# Substitutions in a minibinder against UPF0201 protein AKJ49_01185

The target was UPF0201 protein AKJ49_01185, from candidate division MSBL1: MKMEIKVKTKIHPSEDVEKVIESVENIFPSIDFNIDDDFLKGKSEELKSLENFRNKLGLQAIRDSARRELKKGSSRNKIRFSLNKQAAMVDKISFSHGETPLGPIRVSIESEDPEELINYLAPSKKEKSS

The starting design was an 80-residue minibinder: GSSELKYLRKRFFDLIFEFKSNPKKSLEEFEKAHSDILTELFKFYAESDDEEYRKELLEFFDDMLSEEDEFVKEFEKKKQ

Predicted starting complex, target first:
Amino acid sequence: MKMEIKVKTKIHPSEDVEKVIESVENIFPSIDFNIDDDFLKGKSEELKSLENFRNKLGLQAIRDSARRELKKGSSRNKIRFSLNKQAAMVDKISFSHGETPLGPIRVSIESEDPEELINYLAPSKKEKSS
Amino acid sequence: GSSELKYLRKRFFDLIFEFKSNPKKSLEEFEKAHSDILTELFKFYAESDDEEYRKELLEFFDDMLSEEDEFVKEFEKKKQ
């Protein structure tokens, strides 16, 4: 399964930089993140970079919500969604709808088959049992 | 402390009840209201240094996510 993930979040002046780094590393620990100006950015072409994210969707029992969010943000060759940065700082996934005070963690995944990737990340309860 | 958590629990219960009893409410409206409750939850979390209280807030956070997931599943079923 070919894909490229890009993760980005703004570091606001009032934020603790180490906590912002922790937020993205909690969710995507195998991605190398770098500060570029006032943004924390990371990218990967390896599917394993999504493994922790996928596992957390299952552990938190939020696959149905995630599936809806991933589908809502999907297009022909791309999946875009946002994560709550404060939740990520405490090692939790919560999808953001763009209204958090200090902005979200923005995720963009390029894939030739977004539906296949969504089914891998957030399998339905019916498909999982089969 | 405990009064803040009681307040958050009541807001969430009322949200769930309102949306389950009013079929004209949209999923987008639910998501917005749910997100507003989370914003306050994390405000209380950030303002406290009481580790037991913070743990209770995160447990309630987990409940909110699980209930949202069930609500999304139920909402999608109704649209079929």

The site on the target included a helical stretch carrying Asp64, Ser65 and the basic residues Arg68 and Lys72. It also took in a largely nonpolar patch at Ala87 and Val90, and the loop running from Lys92 to Pro101. The binder faced this surface with its second and third helices.

All structures and binding outcomes described here were computed rather than measured. Each mutant was made from, and compared with, the best design so far, called the reference.

## 1. p.Lys32Arg

The prediction flagged p.Lys32Arg as possibly neutral for affinity. In the binder's second helix, Lys32 had no consistent partner, and arginine only grazed target Gly98. The substitution kept the positive charge while adding little contact, and it was not carried forward.

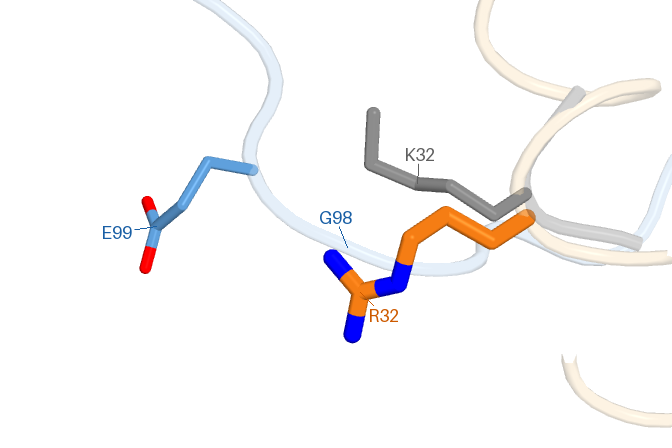
The p.Lys32Arg substitution near target Gly98 and Glu99, with the old side chain in gray, the new one in orange and target residues in blue. These views use one predicted model apiece and draw its polar contacts as dashes; only those that persist from model to model count as bonds in the text.

## 2. p.Glu76Asp

According to the structural model, p.Glu76Asp left binding essentially unaffected. Glu76, in the binder's third helix, had brushed target Arg68, and the shorter aspartate formed a salt bridge with it. Meanwhile, binder Val72 lost its packing against target Ser65. These changes may have offset each other, and the reference stood.

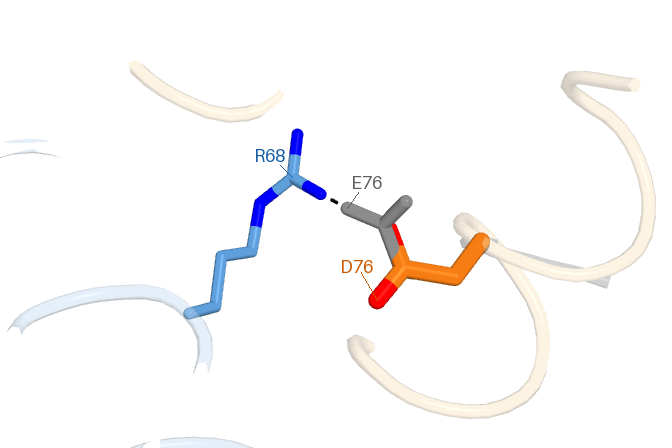
The p.Glu76Asp substitution beside target Arg68.

## 3. p.Val72Ile

The p.Val72Ile form of the binder was predicted to grip the target about as tightly as the reference. Valine, in the third helix, had rested against target Ser65 and Arg68, whereas isoleucine kept only Ser65. Both side chains are branched and nonpolar, which probably made the exchange tolerable. Valine stayed.

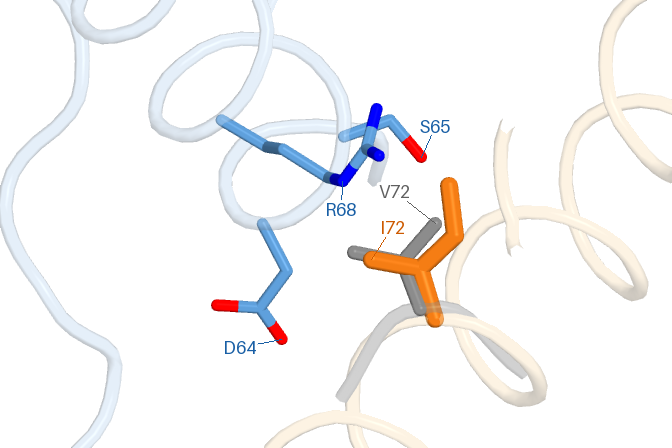
The p.Val72Ile substitution with target Asp64, Ser65 and Arg68.

## 4. p.Asp69Lys

The prediction flagged p.Asp69Lys for a possible large loss of affinity. Asp69, in the binder's third helix, had lain against target Ile62 and Asp64, hydrogen bonding to Ser65 and to the backbone of Arg63, Asp64 and Ser65. With lysine, the binder could not be placed reliably, and the mutant was dropped.

An aspartate beside target Asp64 might look unfavorable, since like charges repel. However, a carboxylate can accept hydrogen bonds from backbone NH groups and lysine's ammonium cannot, so those bonds probably outweighed the repulsion.

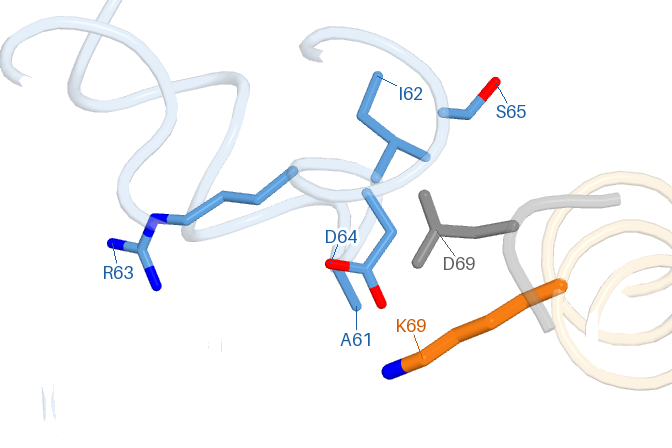
The p.Asp69Lys substitution with target Ala61 through Ser65.

## 5. p.Lys32Arg/p.Val72Ile

In the structural model, p.Lys32Arg/p.Val72Ile made no appreciable difference to binding. Binder Arg32 found no lasting contact, and binder Ile72 this time retained target Arg68 rather than Ser65. Substitutions that had been neutral separately remained so together, and neither was kept.

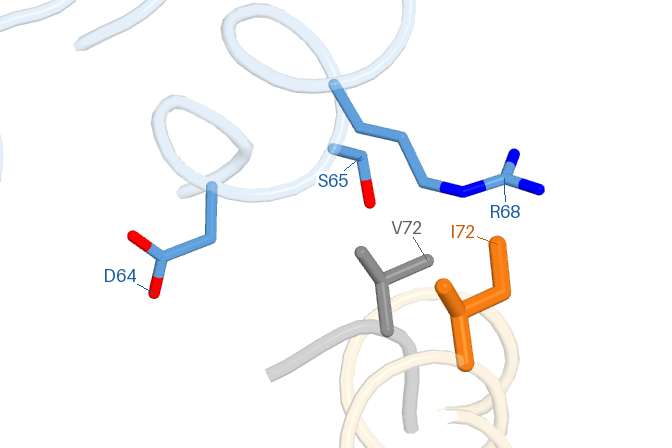
The p.Val72Ile substitution of the double mutant, with target Asp64, Ser65 and Arg68.

## 6. p.Phe42Arg/p.Glu70Thr

The p.Phe42Arg/p.Glu70Thr form was predicted to grip the target far less tightly. Phe42, in the binder's second helix, had covered target Gln86, Ala87 and Val90, while Glu70 in the third had no regular partner. The mutant had no trustworthy bound arrangement and was discarded. Placing a charge on a largely nonpolar patch seemed the likelier cause, although neither substitution was tested alone.

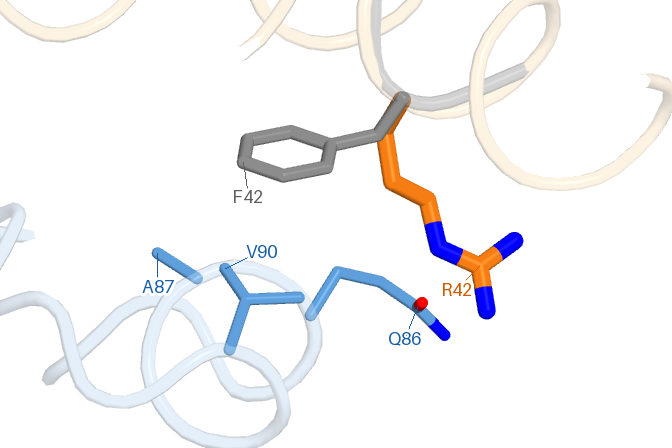
The p.Phe42Arg substitution, laid onto the reference pose, with target Gln86, Ala87 and Val90.

## 7. p.Phe61Asp

For p.Phe61Asp, the prediction flagged a possible steep fall in affinity. From the binder's third helix, Phe61 had pressed against target Ala87, Lys92 and Ser94. The mutant's placement was too uncertain to assign new contacts. Aspartate presumably removed a broad packing surface and introduced a charge that was costly to shield from water. Phenylalanine was retained.

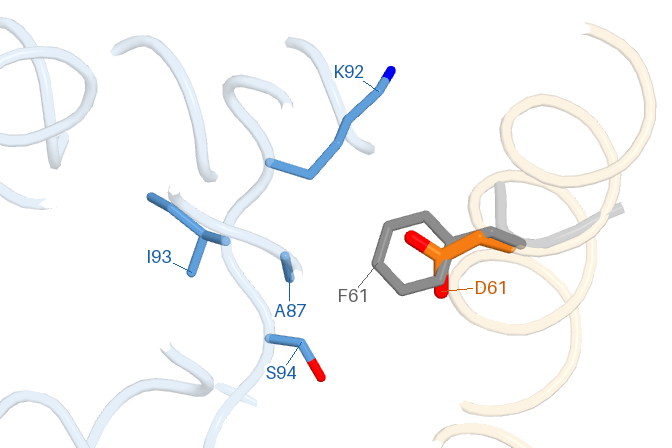
The p.Phe61Asp substitution, laid onto the reference pose, with target Ala87, Lys92, Ile93 and Ser94.

## 8. p.Phe42Leu/p.Tyr45Gln

According to the structural model, p.Phe42Leu/p.Tyr45Gln decreased binding. Phe42 and Tyr45 sat about a turn apart on the binder's second helix and both met target Val90, with Phe42 also reaching Gln86 and Ala87. No dependable pose emerged for the mutant, which was set aside. The smaller leucine and polar glutamine may have covered this patch less well than the rings, but their effects could not be separated.

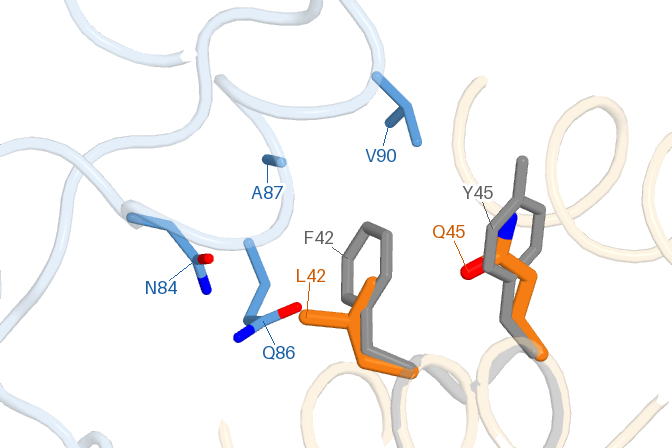
The p.Phe42Leu/p.Tyr45Gln substitutions, laid onto the reference pose, with target Asn84, Gln86, Ala87 and Val90.

## 9. p.Glu76Tyr

The p.Glu76Tyr form was expected to hold the target about as tightly as the reference. Tyrosine leaned on target Arg68, which glutamate had only skimmed, and binder Lys73 no longer lay near the like charge of target Lys125. Neither a salt bridge nor ring packing from binder position 76 had brought a predicted benefit, and glutamate remained.

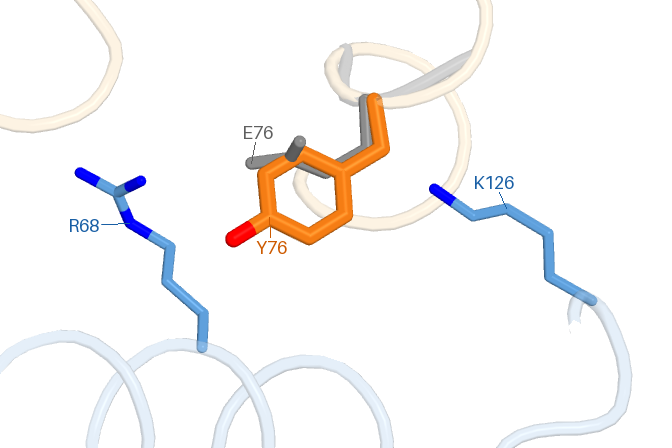
The p.Glu76Tyr substitution with target Arg68 and Lys126.

## 10. p.Leu65Gln

The prediction flagged p.Leu65Gln for a possible affinity gain. Leu65, in the binder's third helix, had made only glancing contact with target Gln60, Ile62, Ile93 and Ser94. Glutamine formed a hydrogen bond to the backbone of target Ile93, so its amide probably satisfied a polar group that leucine could not.

Binder Lys73 also ceased to lie near target Lys125, though the same change had accompanied the neutral p.Glu76Tyr. The Gln65 mutant became the reference.

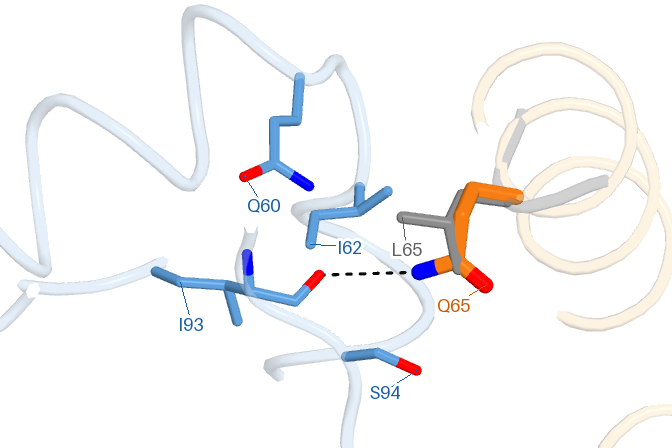
The p.Leu65Gln substitution with target Gln60, Ile62, Ile93 and Ser94.

## 11. p.Lys73Leu

The structural model indicated that p.Lys73Leu weakened binding. Both lysine and leucine lay against target Asp64 from the third helix, and binder Asp69 even regained a hydrogen bond to the backbone of target Arg63. The loss may have come from removing a positive charge beside an acidic residue. The substitution was not kept.

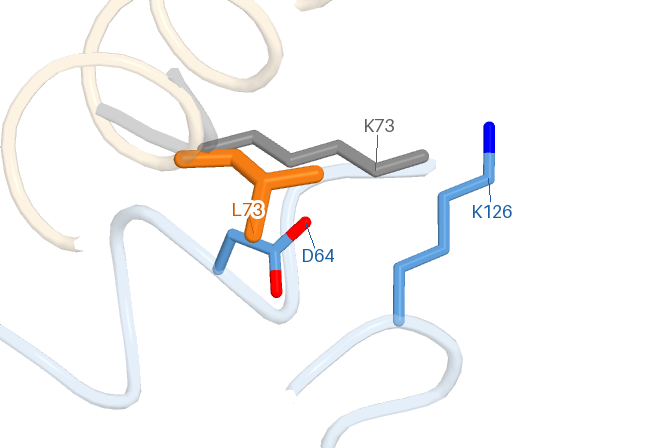
The p.Lys73Leu substitution with target Asp64 and Lys126.

## 12. p.Phe42His/p.Tyr45Phe

The p.Phe42His/p.Tyr45Phe form was predicted to grip the target much less tightly. The binder's original rings had shared the patch around target Val90, whereas the mutant could not be positioned with confidence. Histidine is smaller and more polar than phenylalanine, and the other substitution removed tyrosine's hydroxyl. Either could have mattered, but simply keeping rings at both positions was apparently insufficient. The reference was unchanged.

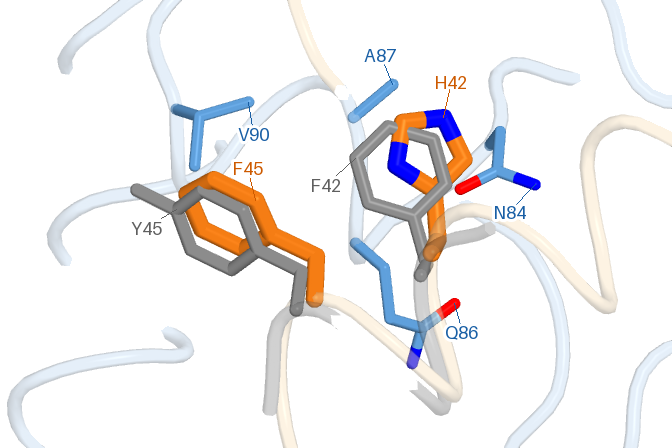
The p.Phe42His/p.Tyr45Phe substitutions with target Asn84, Gln86, Ala87 and Val90.

## 13. p.Glu28Leu

The prediction for p.Glu28Leu flagged a possible affinity loss. Glu28, in the binder's second helix, had formed a salt bridge with target Arg68, while leucine made no sustained contact. Losing the charge pair was the simplest explanation, and leucine was not carried forward.

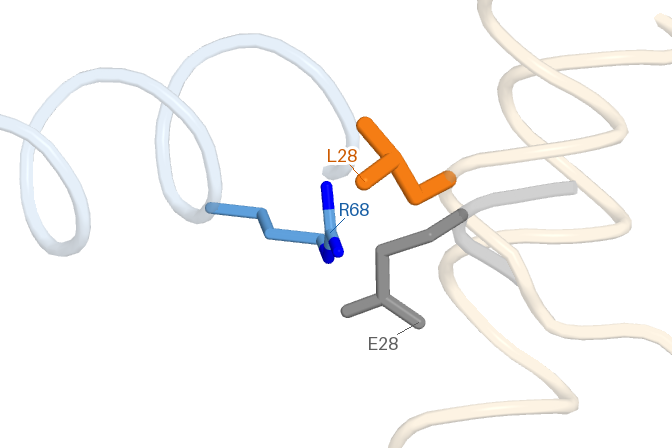
The p.Glu28Leu substitution beside target Arg68.

## 14. p.Asp69Lys with Gln65 present

According to the structural model, p.Asp69Lys greatly decreased binding in the Gln65 background. Lysine hydrogen bonded to the backbone of target Ala61, but gave up aspartate's bonds to target Asp64 and Ser65 and its packing against Ile62 and Asp64.

Elsewhere, binder Gln65 gained a hydrogen bond to target Gln60, while binder Leu27 and Lys73 stopped packing against target Arg68 and Asp64, respectively. The new bonds apparently could not replace the aspartate's anchoring role, and the mutant was dropped.

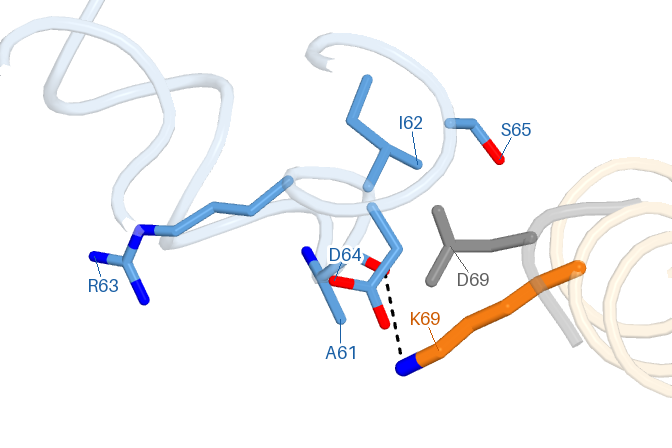
The p.Asp69Lys substitution in the Gln65 background, with target Ala61 through Ser65.

## 15. p.Gln80Val

The p.Gln80Val form was predicted to grip about as tightly as the reference. Neither side chain engaged the target from the binder's C-terminal position, which probably explained the indifference. Binder Lys73 again approached target Lys125, without an evident penalty. Glutamine stayed.

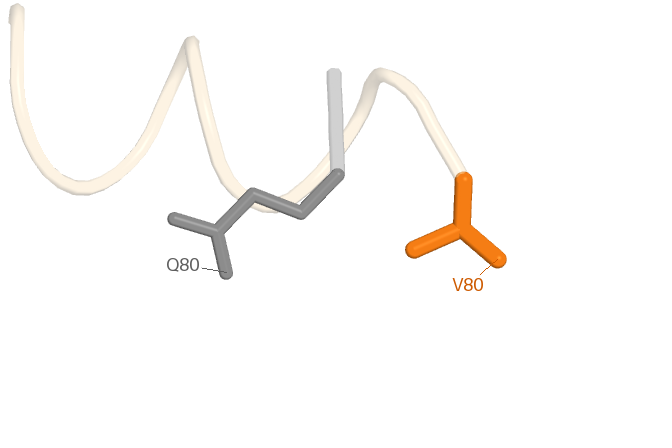
The p.Gln80Val substitution, with the old binder laid onto the new pose and no target residue close enough to draw.

## 16. p.Glu28Asp/p.Lys73Arg

The prediction flagged p.Glu28Asp/p.Lys73Arg for a possible gain in affinity. Binder Glu28 had paired with target Arg68, and aspartate formed salt bridges with both Arg68 and Lys72. Binder Arg73 preserved lysine's packing against target Asp64 and added a salt bridge to it. Binder Asp69 also gained a backbone hydrogen bond with target Ser65.

Each substitution kept its charge while changing its reach and shape, which may have improved the pairing geometry. Neither could be credited alone, and both entered the new reference.

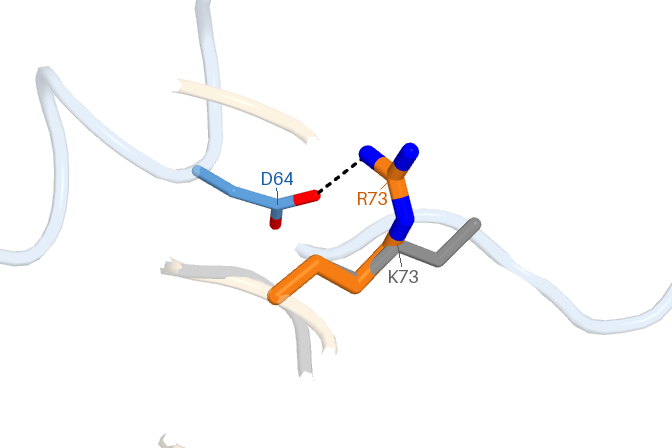
The p.Lys73Arg substitution of the double mutant, beside target Asp64.

## 17. p.Asp28His/p.Thr39Ser

In the structural model, p.Asp28His/p.Thr39Ser sharply reduced binding. Histidine lost aspartate's salt bridges to target Arg68 and Lys72. Farther along the binder's second helix, serine, which lacks threonine's methyl group, lost the packing against target Pro101. The earlier leucine at position 28 suggested that removing the acid contributed, but the serine may have added to the damage. Neither was kept.

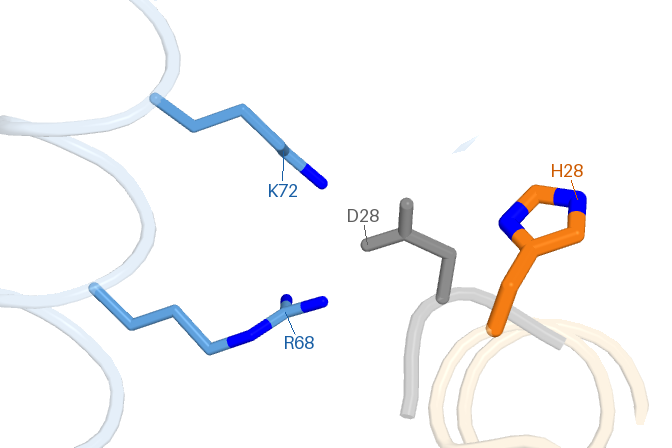
The p.Asp28His substitution with target Arg68 and Lys72.

## 18. p.Leu38Val

The p.Leu38Val form was predicted to grip the target more tightly. At this position in the second helix, both leucine and the smaller valine only brushed target Asn84 and Ser94. Elsewhere, binder Lys32 replaced binder Glu31 against target His97, while binder Leu58 and Phe61 lost their packing with target Val90 and Ala87, respectively. These contacts did not explain the gain. The mutant became the reference.

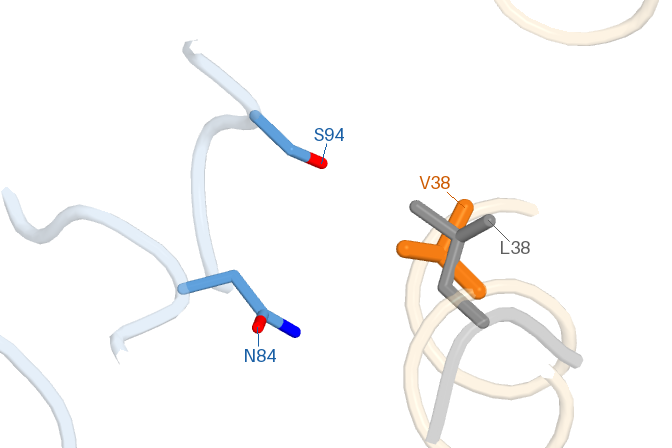
The p.Leu38Val substitution with target Asn84 and Ser94.

## The final design

The best design overall carried p.Glu28Asp/p.Leu38Val/p.Leu65Gln/p.Lys73Arg: GSSELKYLRKRFFDLIFEFKSNPKKSLDEFEKAHSDIVTELFKFYAESDDEEYRKELLEFFDDMQSEEDEFVREFEKKKQ

It was predicted to bind far better than the starting design, and its interface was modelled with confidence. In that model, binder Ser35 also lay against target His97 and hydrogen bonded to its backbone, and binder Lys77 rested against target Glu127.

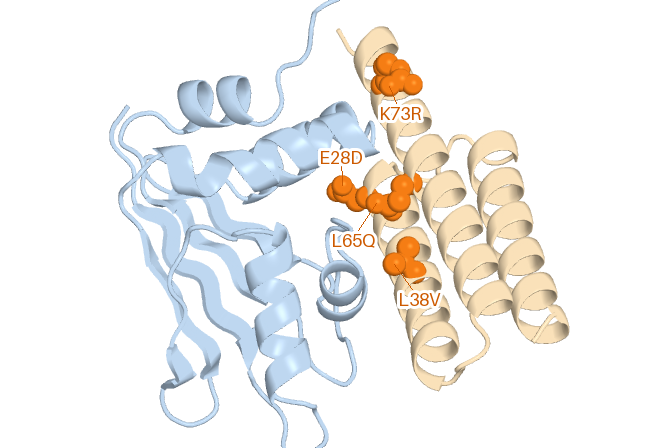
The whole final complex, with the target in pale blue, the binder in pale orange and side chains that differ from the start as orange spheres.

## What this target wanted from a binder

Along the target's charged helix, the predictions favored an acid at binder position 28, facing Arg68 and Lys72 alongside binder Glu31, and a base at position 73, facing target Asp64. Aspartate and arginine were the best combination tried. They also favored polar side chains able to bond with the target's backbone: binder Asp69 at target Asp64 and Ser65, and binder Gln65 at target Ile93.

For packing, the predictions favored keeping binder Phe42 and Tyr45 over target Val90, although these were only changed in double mutants, and binder Phe61 against target Lys92 and Ser94. Valine was preferred to leucine at binder position 38 for unclear reasons, while the substitutions tried at 32, 72, 76 and 80 made little difference.

The predictions argued against removing the charges at binder positions 28 and 73, putting charged or more polar side chains in place of the aromatic contacts, and reversing the charge of binder Asp69, even with a target acid beside it.